User: Which surface of the DUF4376 domain-containing protein does this 63-residue minibinder cover?

Target: MTVIRRDTAPADERVAAATAADDRAFRDVVNAERTRRLTLGVDVDIPGYGWVALEGREQDQRGILGLRIEAETRVGDADQTPFPFMDREDVAHSLTPAQMVALARLGQAWVQLVFAASWAIKAADPRPADPTDDALWPPNARRPV

Starting binder: NEILIESLRKEIKIIKIAIERLKEKIEKIKSPERKKEAENGLSKYEKKLEIDEKELEELEKAQ

In silico complex, binder last:
Amino acid sequence: MTVIRRDTAPADERVAAATAADDRAFRDVVNAERTRRLTLGVDVDIPGYGWVALEGREQDQRGILGLRIEAETRVGDADQTPFPFMDREDVAHSLTPAQMVALARLGQAWVQLVFAASWAIKAADPRPADPTDDALWPPNARRPV
Amino acid sequence: NEILIESLRKEIKIIKIAIERLKEKIEKIKSPERKKEAENGLSKYEKKLEIDEKELEELEKAQ
């Protein structure tokens, strides 16, 4: 068995570095598109209430998680005290605890679909030529007019 | 509570769609590194599905 020397120095290292840089650049494009779509938000139709326009920025996701936790506590305590909620279109809502839980569930489920799309794009072989193609992503749904 | 049950059923349906789409893509991945990354994402959804299905079962028993 012959030991093959693998140190072809700068050329092999440059090809490996360029390949890694291309992979990072592609994943950065996918991540940026994911963030853009989350920022655009989604409208959700809450059972027993109607449409609410959600924002989907990272801070909005954290806020909705906090509201979900408190709303679940009120449900468990049979506390019907409503939640004020200002939506993306500056509409003020008054949601029962159950409605607030439903809002958080549907918003978080949409966020999870957006992340699933980003992971599917990153895993695709071959890579899609345009990772921003609407067909690759869940819609930023809007209430019917 | 019907609102809680209905919203949870909708969430479970969405997560199942995400899981099935990821499984289809993972089967075709040739790169071990990309496959591992996708399997990590799939695992997050599988955990969430398990939690949600348990919660739904509990809510339906309480009806």

Expert: Its two helices lie mainly along the target's helical stretch from Ala98 to Ala123, where alanines alternate with larger residues such as Arg105, Leu113 and Trp119. All structures and binding effects here are computed estimates that experiments would have to confirm. Each trial makes replacements in the template, the best binder so far.

User: Should p.Glu11Leu be avoided?

Expert: Yes, predicted binding drops. The binder's Glu11 rests against target Arg105 and Ala109, whereas the variant cannot be placed reliably. Removing a negative charge beside arginine may be the cost.

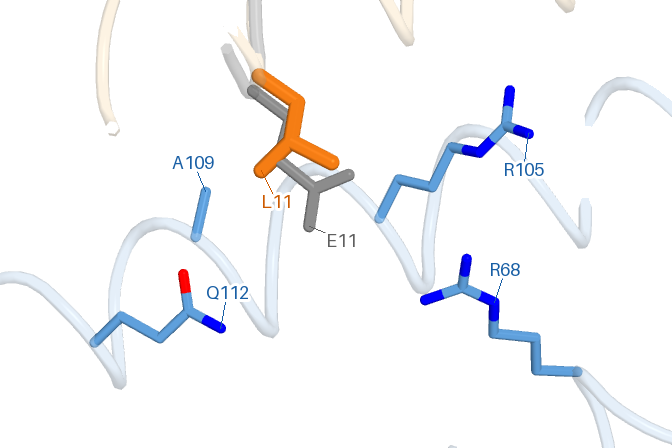
Binder p.Glu11Leu, old side chain gray and new orange, with target Arg105 and Ala109 in blue. Each close-up shows one of several predicted models, with close polar atoms joined by dashes; the discussion ignores those that don't recur across predictions.

User: Is p.Tyr45Lys an improvement over the template?

Expert: No, it is a large predicted step backward, with no dependable pose. From the binder's second helix, Tyr45 lies against target Gln112 and Ala116 and hydrogen-bonds to their backbone. Lysine probably cannot replace that combination of ring and hydroxyl.

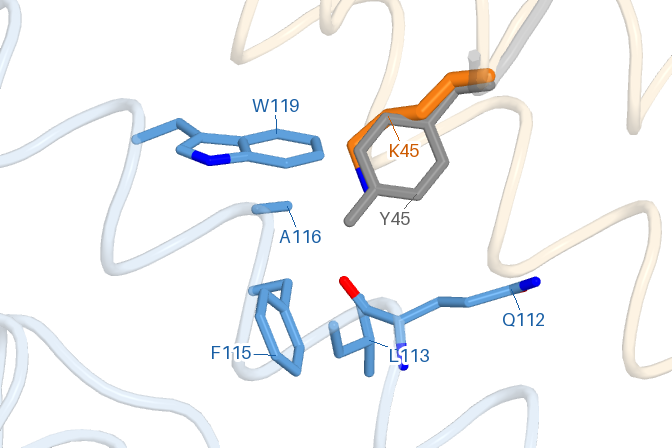
Binder p.Tyr45Lys overlaid on the earlier pose, with target Gln112, Ala116 and Trp119.

User: Could p.Glu11Leu with p.Glu55Phe cost the binder some grip?

Expert: Yes, the modelled grip loosens greatly, and the placement becomes uncertain. Both binder glutamates meet target Arg105, Glu55 through a salt bridge. Hydrophobic replacements presumably leave that charge poorly compensated.

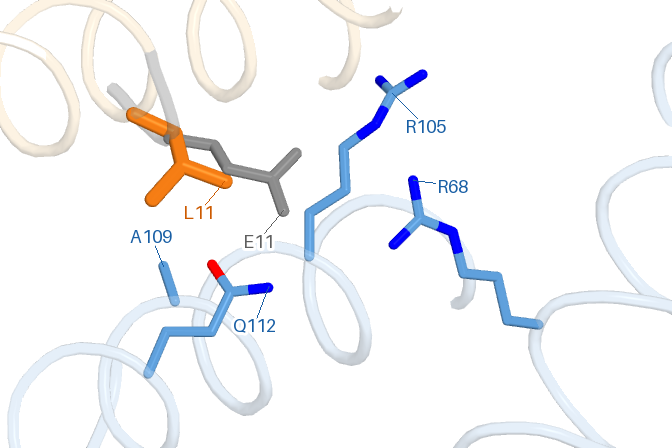
Binder p.Glu11Leu overlaid on the earlier pose, with target Arg105 and Ala109.

User: Comment on whether p.Leu4Met with p.Leu8Phe favours or disfavours binding.

Expert: The pair strongly disfavours predicted binding. Early in the binder's first helix, Leu4 contacts target Ala98 and Val101, and Leu8 contacts target Arg105. The new shapes may fit poorly, but no trustworthy pose shows how.

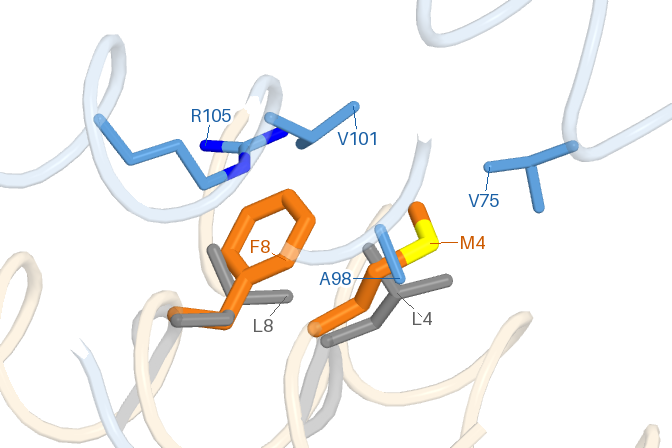
Binder p.Leu4Met and p.Leu8Phe, with target Ala98, Val101 and Arg105.

User: If we introduce p.Glu6Ile, should we expect improvement?

Expert: No, expect no meaningful change. Either side chain leans on target Pro47, suggesting that this loop contact needs no charge. The starting design remains the template.

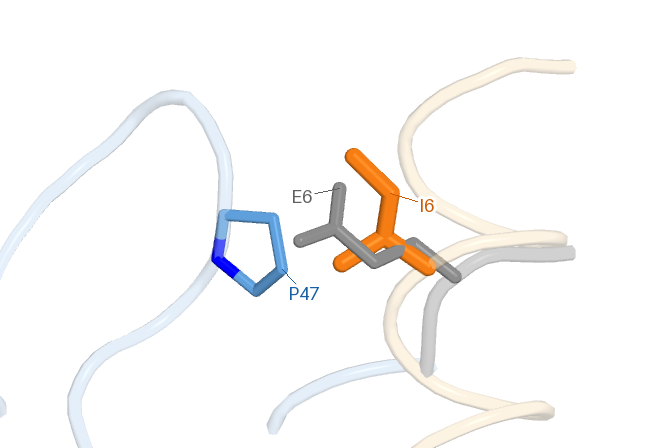
Binder p.Glu6Ile, with target Pro47.

User: Does p.Lys44Val with p.Glu55Phe strengthen binding?

Expert: No, computed binding gets much weaker, leaving the pose unresolved. Binder Lys44 only grazes target Trp119, while binder Glu55 pairs with target Arg105. Losing that salt bridge is a plausible cause, though neither replacement is tested alone.

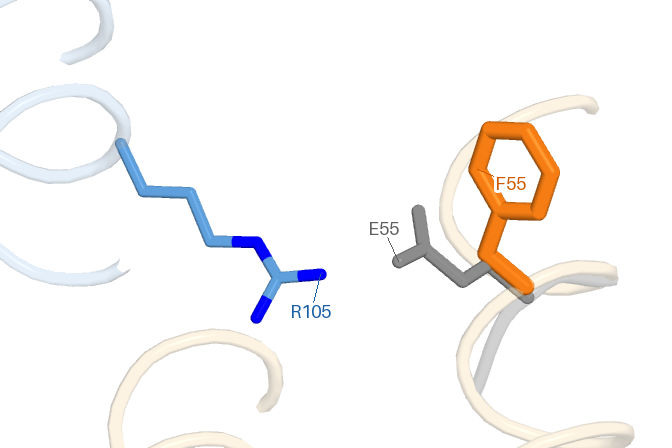
Binder p.Glu55Phe overlaid on the earlier pose, with target Arg105.

User: Should p.Lys25Gly be avoided?

Expert: No, it greatly boosts predicted binding and enters the template. Late in the binder's first helix, lysine brushes target Ala120, and glycine brushes target Ala123. These faint contacts do not explain the gain; removing a long side chain might let the helix settle differently.

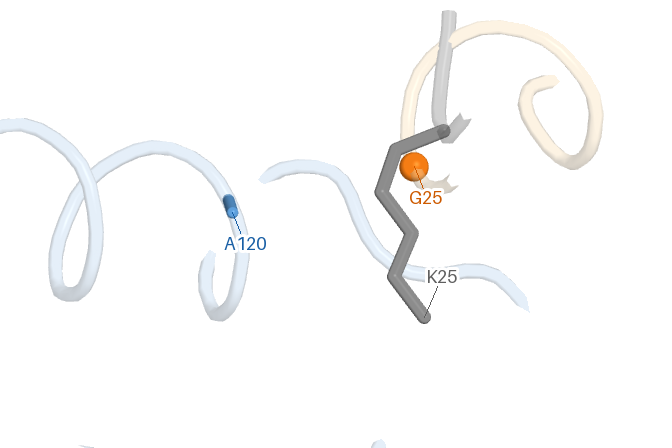
Binder p.Lys25Gly, with target Ala120.

User: Is p.Lys30Ser with p.Arg34Lys an improvement over that template?

Expert: No, it is predicted to be on par and is not kept. In the binder's loop, Ser30 turns a faint contact with target Asp125 into a hydrogen bond. Binder position 34 trades an unfavourable approach to target Arg27 for a light touch on target Ala123. Both look helpful, yet bring no net gain.

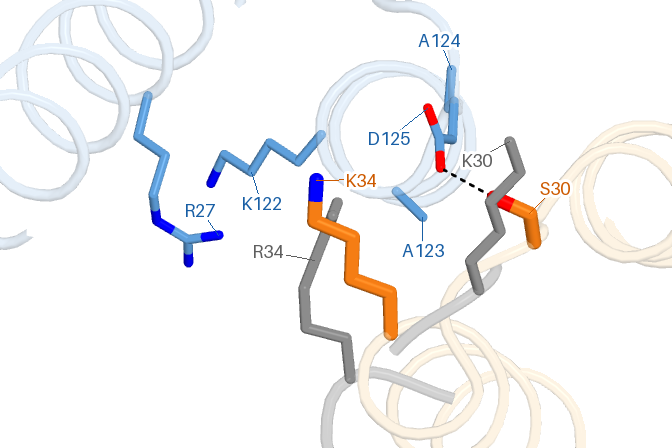
Binder p.Lys30Ser and p.Arg34Lys, with target Arg27, Ala123 and Asp125.

User: Could p.Ala18Gly with p.Lys30Ser cost some grip?

Expert: Yes, the predicted grip loosens. Binder position 18 still skims target Leu113 and Ala116, while Ser30 this time finds no stable partner. A mid-helix glycine may destabilise the binder, but its effect is not isolated.

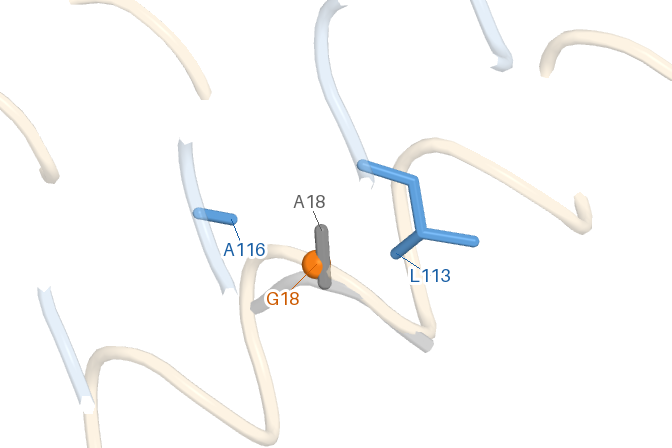
Binder p.Ala18Gly, with target Leu113 and Ala116.

User: Comment on whether p.Glu11Arg with p.Ile15Leu favours binding.

Expert: It disfavours binding in the model. Binder Leu15 sits more fully against target Gln112, but binder Arg11 forfeits the template's salt bridge to target Arg105 and approaches target Arg68. The charge reversal probably outweighs the added packing.

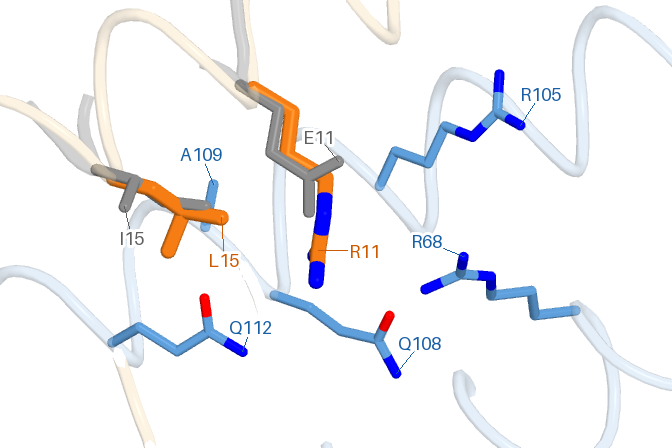
Binder p.Glu11Arg and p.Ile15Leu, with target Arg68, Arg105 and Gln112.

User: If we introduce p.Ser7Arg and p.Glu11Gln, should the binder improve?

Expert: No, expect a steep decline, with no reliable placement. Binder Ser7 fits against target Ala102 and hydrogen-bonds to target Arg105. Arginine could crowd that spot, while glutamine cannot keep Glu11's salt bridge.

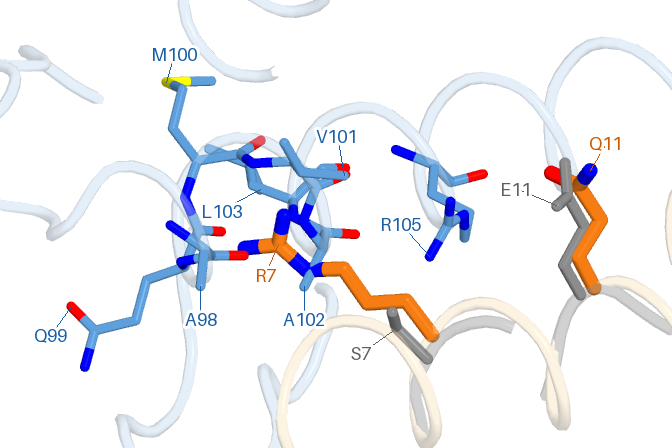
Binder p.Ser7Arg and p.Glu11Gln overlaid on the earlier pose, with target Ala102 and Arg105.

User: Does p.Ile17Met with p.Arg21Tyr strengthen binding?

Expert: Yes, it strengthens predicted binding, and both join the template. Binder Met17 keeps isoleucine's contact with target Leu113. Where binder Arg21 makes only glancing contacts, tyrosine settles against target Leu113, Ala117 and Pro138. A ring plausibly suits this nonpolar patch, though credit belongs to the pair.

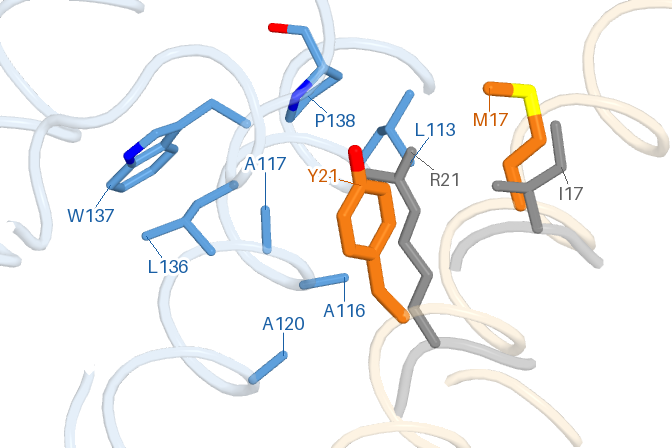
Binder p.Ile17Met and p.Arg21Tyr, with target Leu113, Ala117 and Pro138.

User: Should p.Leu8Gln with p.Ile29Phe be avoided?

Expert: Yes, modelled binding drops. Binder Gln8 adds a hydrogen bond to target Arg105, but binder Glu55 loses its salt bridge there. In the binder's loop, Phe29 gives up packing against target Ala123 and hardly reaches target Asp125. These losses apparently outweigh new contacts from the second helix.

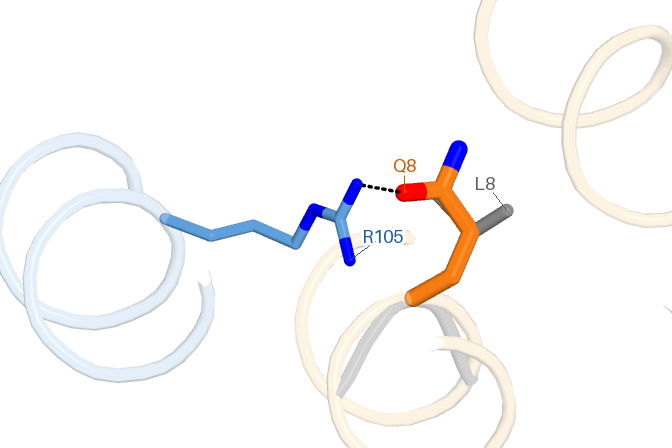
Binder p.Leu8Gln, with target Arg105.

User: Is p.Gly41Ala an improvement over the template?

Expert: No, it is computed to be on par, so the template stands. The added methyl on the binder's second helix meets target Trp119, but binder Leu22 loses contact with target Ala116, perhaps cancelling the benefit.

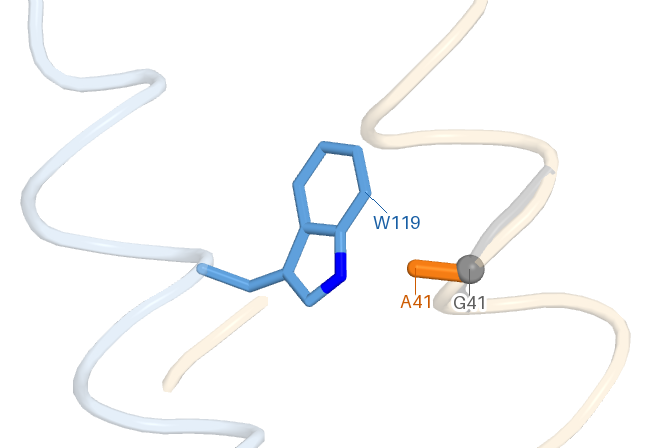
Binder p.Gly41Ala, with target Trp119.

User: Could p.Ile14Val cost some grip?

Expert: Yes, the grip is predicted to loosen. Both side chains contact target Ala109 and Leu113, but valine is one carbon smaller and probably fills the space less well.

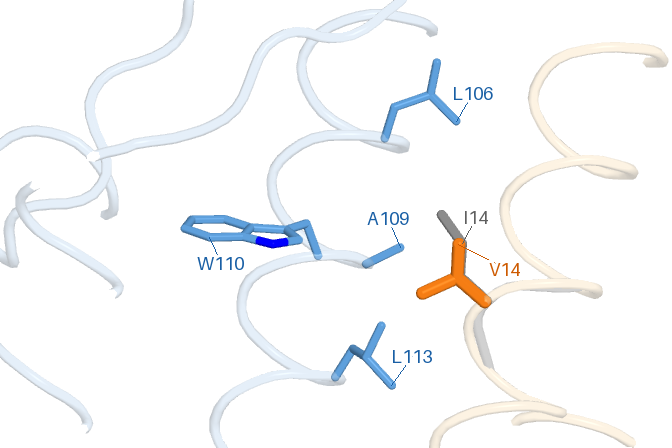
Binder p.Ile14Val, with target Ala109 and Leu113.

User: Comment on whether p.Ile29Ser with p.Arg34Lys favours binding.

Expert: It strongly favours predicted binding, and both enter the template. Binder Ser29 keeps the contact with target Ala123 and hydrogen-bonds to its backbone. Binder Lys34 exchanges arginine's bond to that backbone for a salt bridge with target Asp125, despite nearby target Arg127. The backbones of binder Lys28 and Lys30 also bond to Asp125, suggesting that the pair seats the whole loop better.

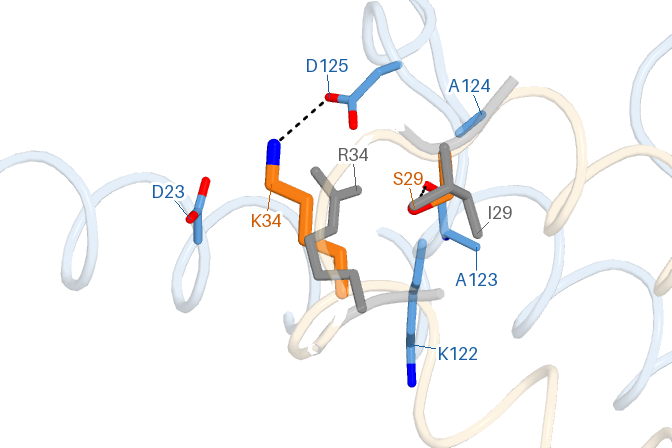
Binder p.Ile29Ser and p.Arg34Lys, with target Ala123 and Asp125.

User: If we introduce p.Leu4Met and p.Tyr21Phe, should we expect improvement?

Expert: No, expect little change, and neither is kept. Binder Met4 retains contact with target Ala98 and Val101, and binder Phe21 covers the same patch as tyrosine. The hydroxyl therefore seems dispensable.

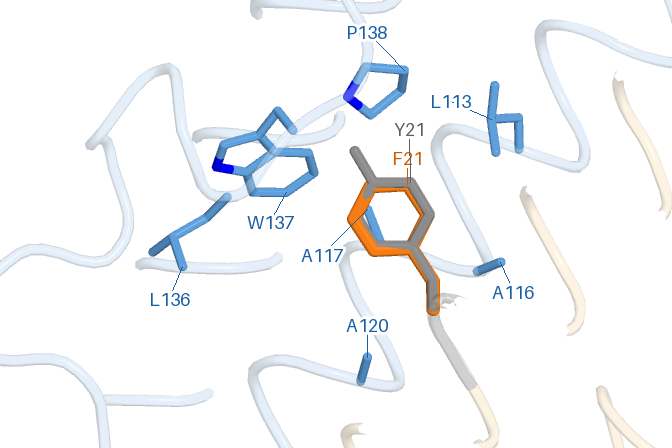
Binder p.Tyr21Phe, with target Leu113, Ala116, Ala117 and Pro138.

User: Does p.Ala18Glu with p.Ile26Ser strengthen binding?

Expert: No, predicted binding gets far weaker, without a credible pose. Binder Ala18 sits against target Leu113, where a larger, charged residue probably fits badly. Binder Ile26 scarcely meets target Ala123, but serine might weaken the binder's own fold.

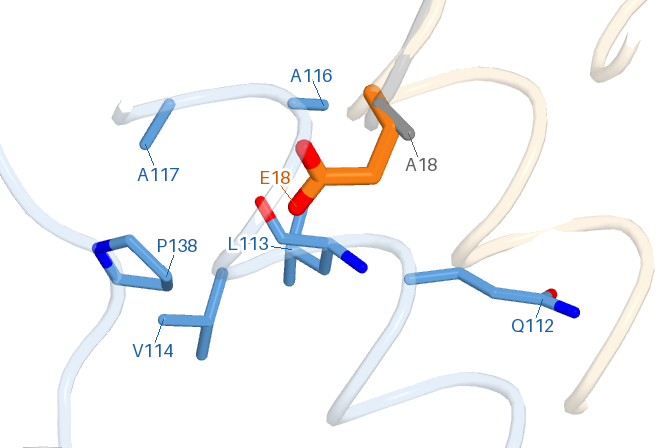
Binder p.Ala18Glu overlaid on the earlier pose, with target Leu113 and Ala116.

User: Should p.Leu4Thr with p.Leu22Phe be avoided?

Expert: Yes, computed binding drops. Binder Thr4 loses leucine's packing against target Ala98 and Val101, while binder Phe22 keeps contact with target Ala116 and Trp119. Binder Leu8 and Ile15 also lose contacts, so despite gains elsewhere, the first helix may sit less snugly.

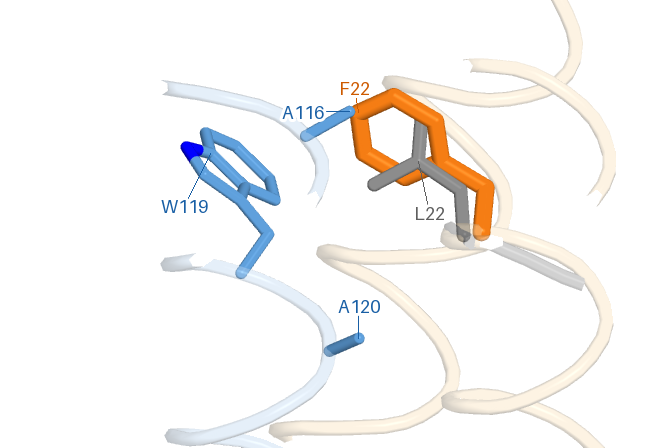
Binder p.Leu22Phe, with target Ala116 and Trp119.

User: Which design comes out best, and what does this target want?

Expert: The best carries p.Ile17Met, p.Arg21Tyr, p.Lys25Gly, p.Ile29Ser and p.Arg34Lys. It has a confidently modelled interface and is predicted to bind far better than the start.

Final binder: NEILIESLRKEIKIIKMAIEYLKEGIEKSKSPEKKKEAENGLSKYEKKLEIDEKELEELEKAQ

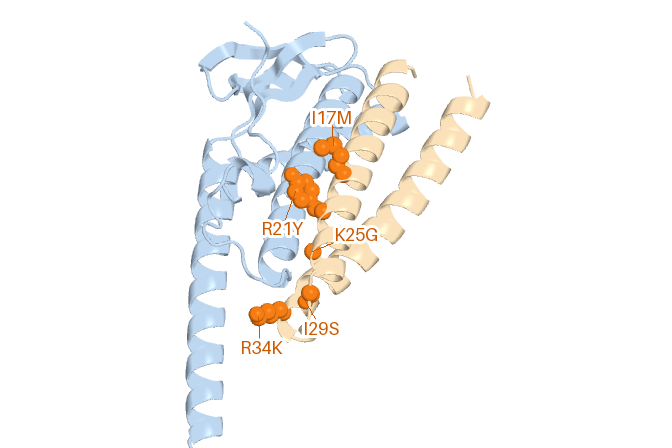
The final complex, target pale blue and binder pale orange, with side chains that differ from the start as orange spheres.

The predictions favour nonpolar packing along the target helix: leucine or methionine at binder position 4, isoleucine at 14, alanine at 18, and an aromatic ring at 21 alongside Met17. Binder Tyr45 adds packing and a hydrogen bond to the target's backbone. Around target Arg105, they favour the binder's small, polar Ser7 and acidic Glu11 and Glu55. Near target Ala123 and Asp125, they favour binder Gly25, and Ser29 paired with Lys34.

They argue against removing the binder's charge at 11, shortening Ile14 or putting lysine at 45. Arginine at 7, glutamate at 18 and phenylalanine at 8 or 55 also look risky, although each appears only alongside another replacement.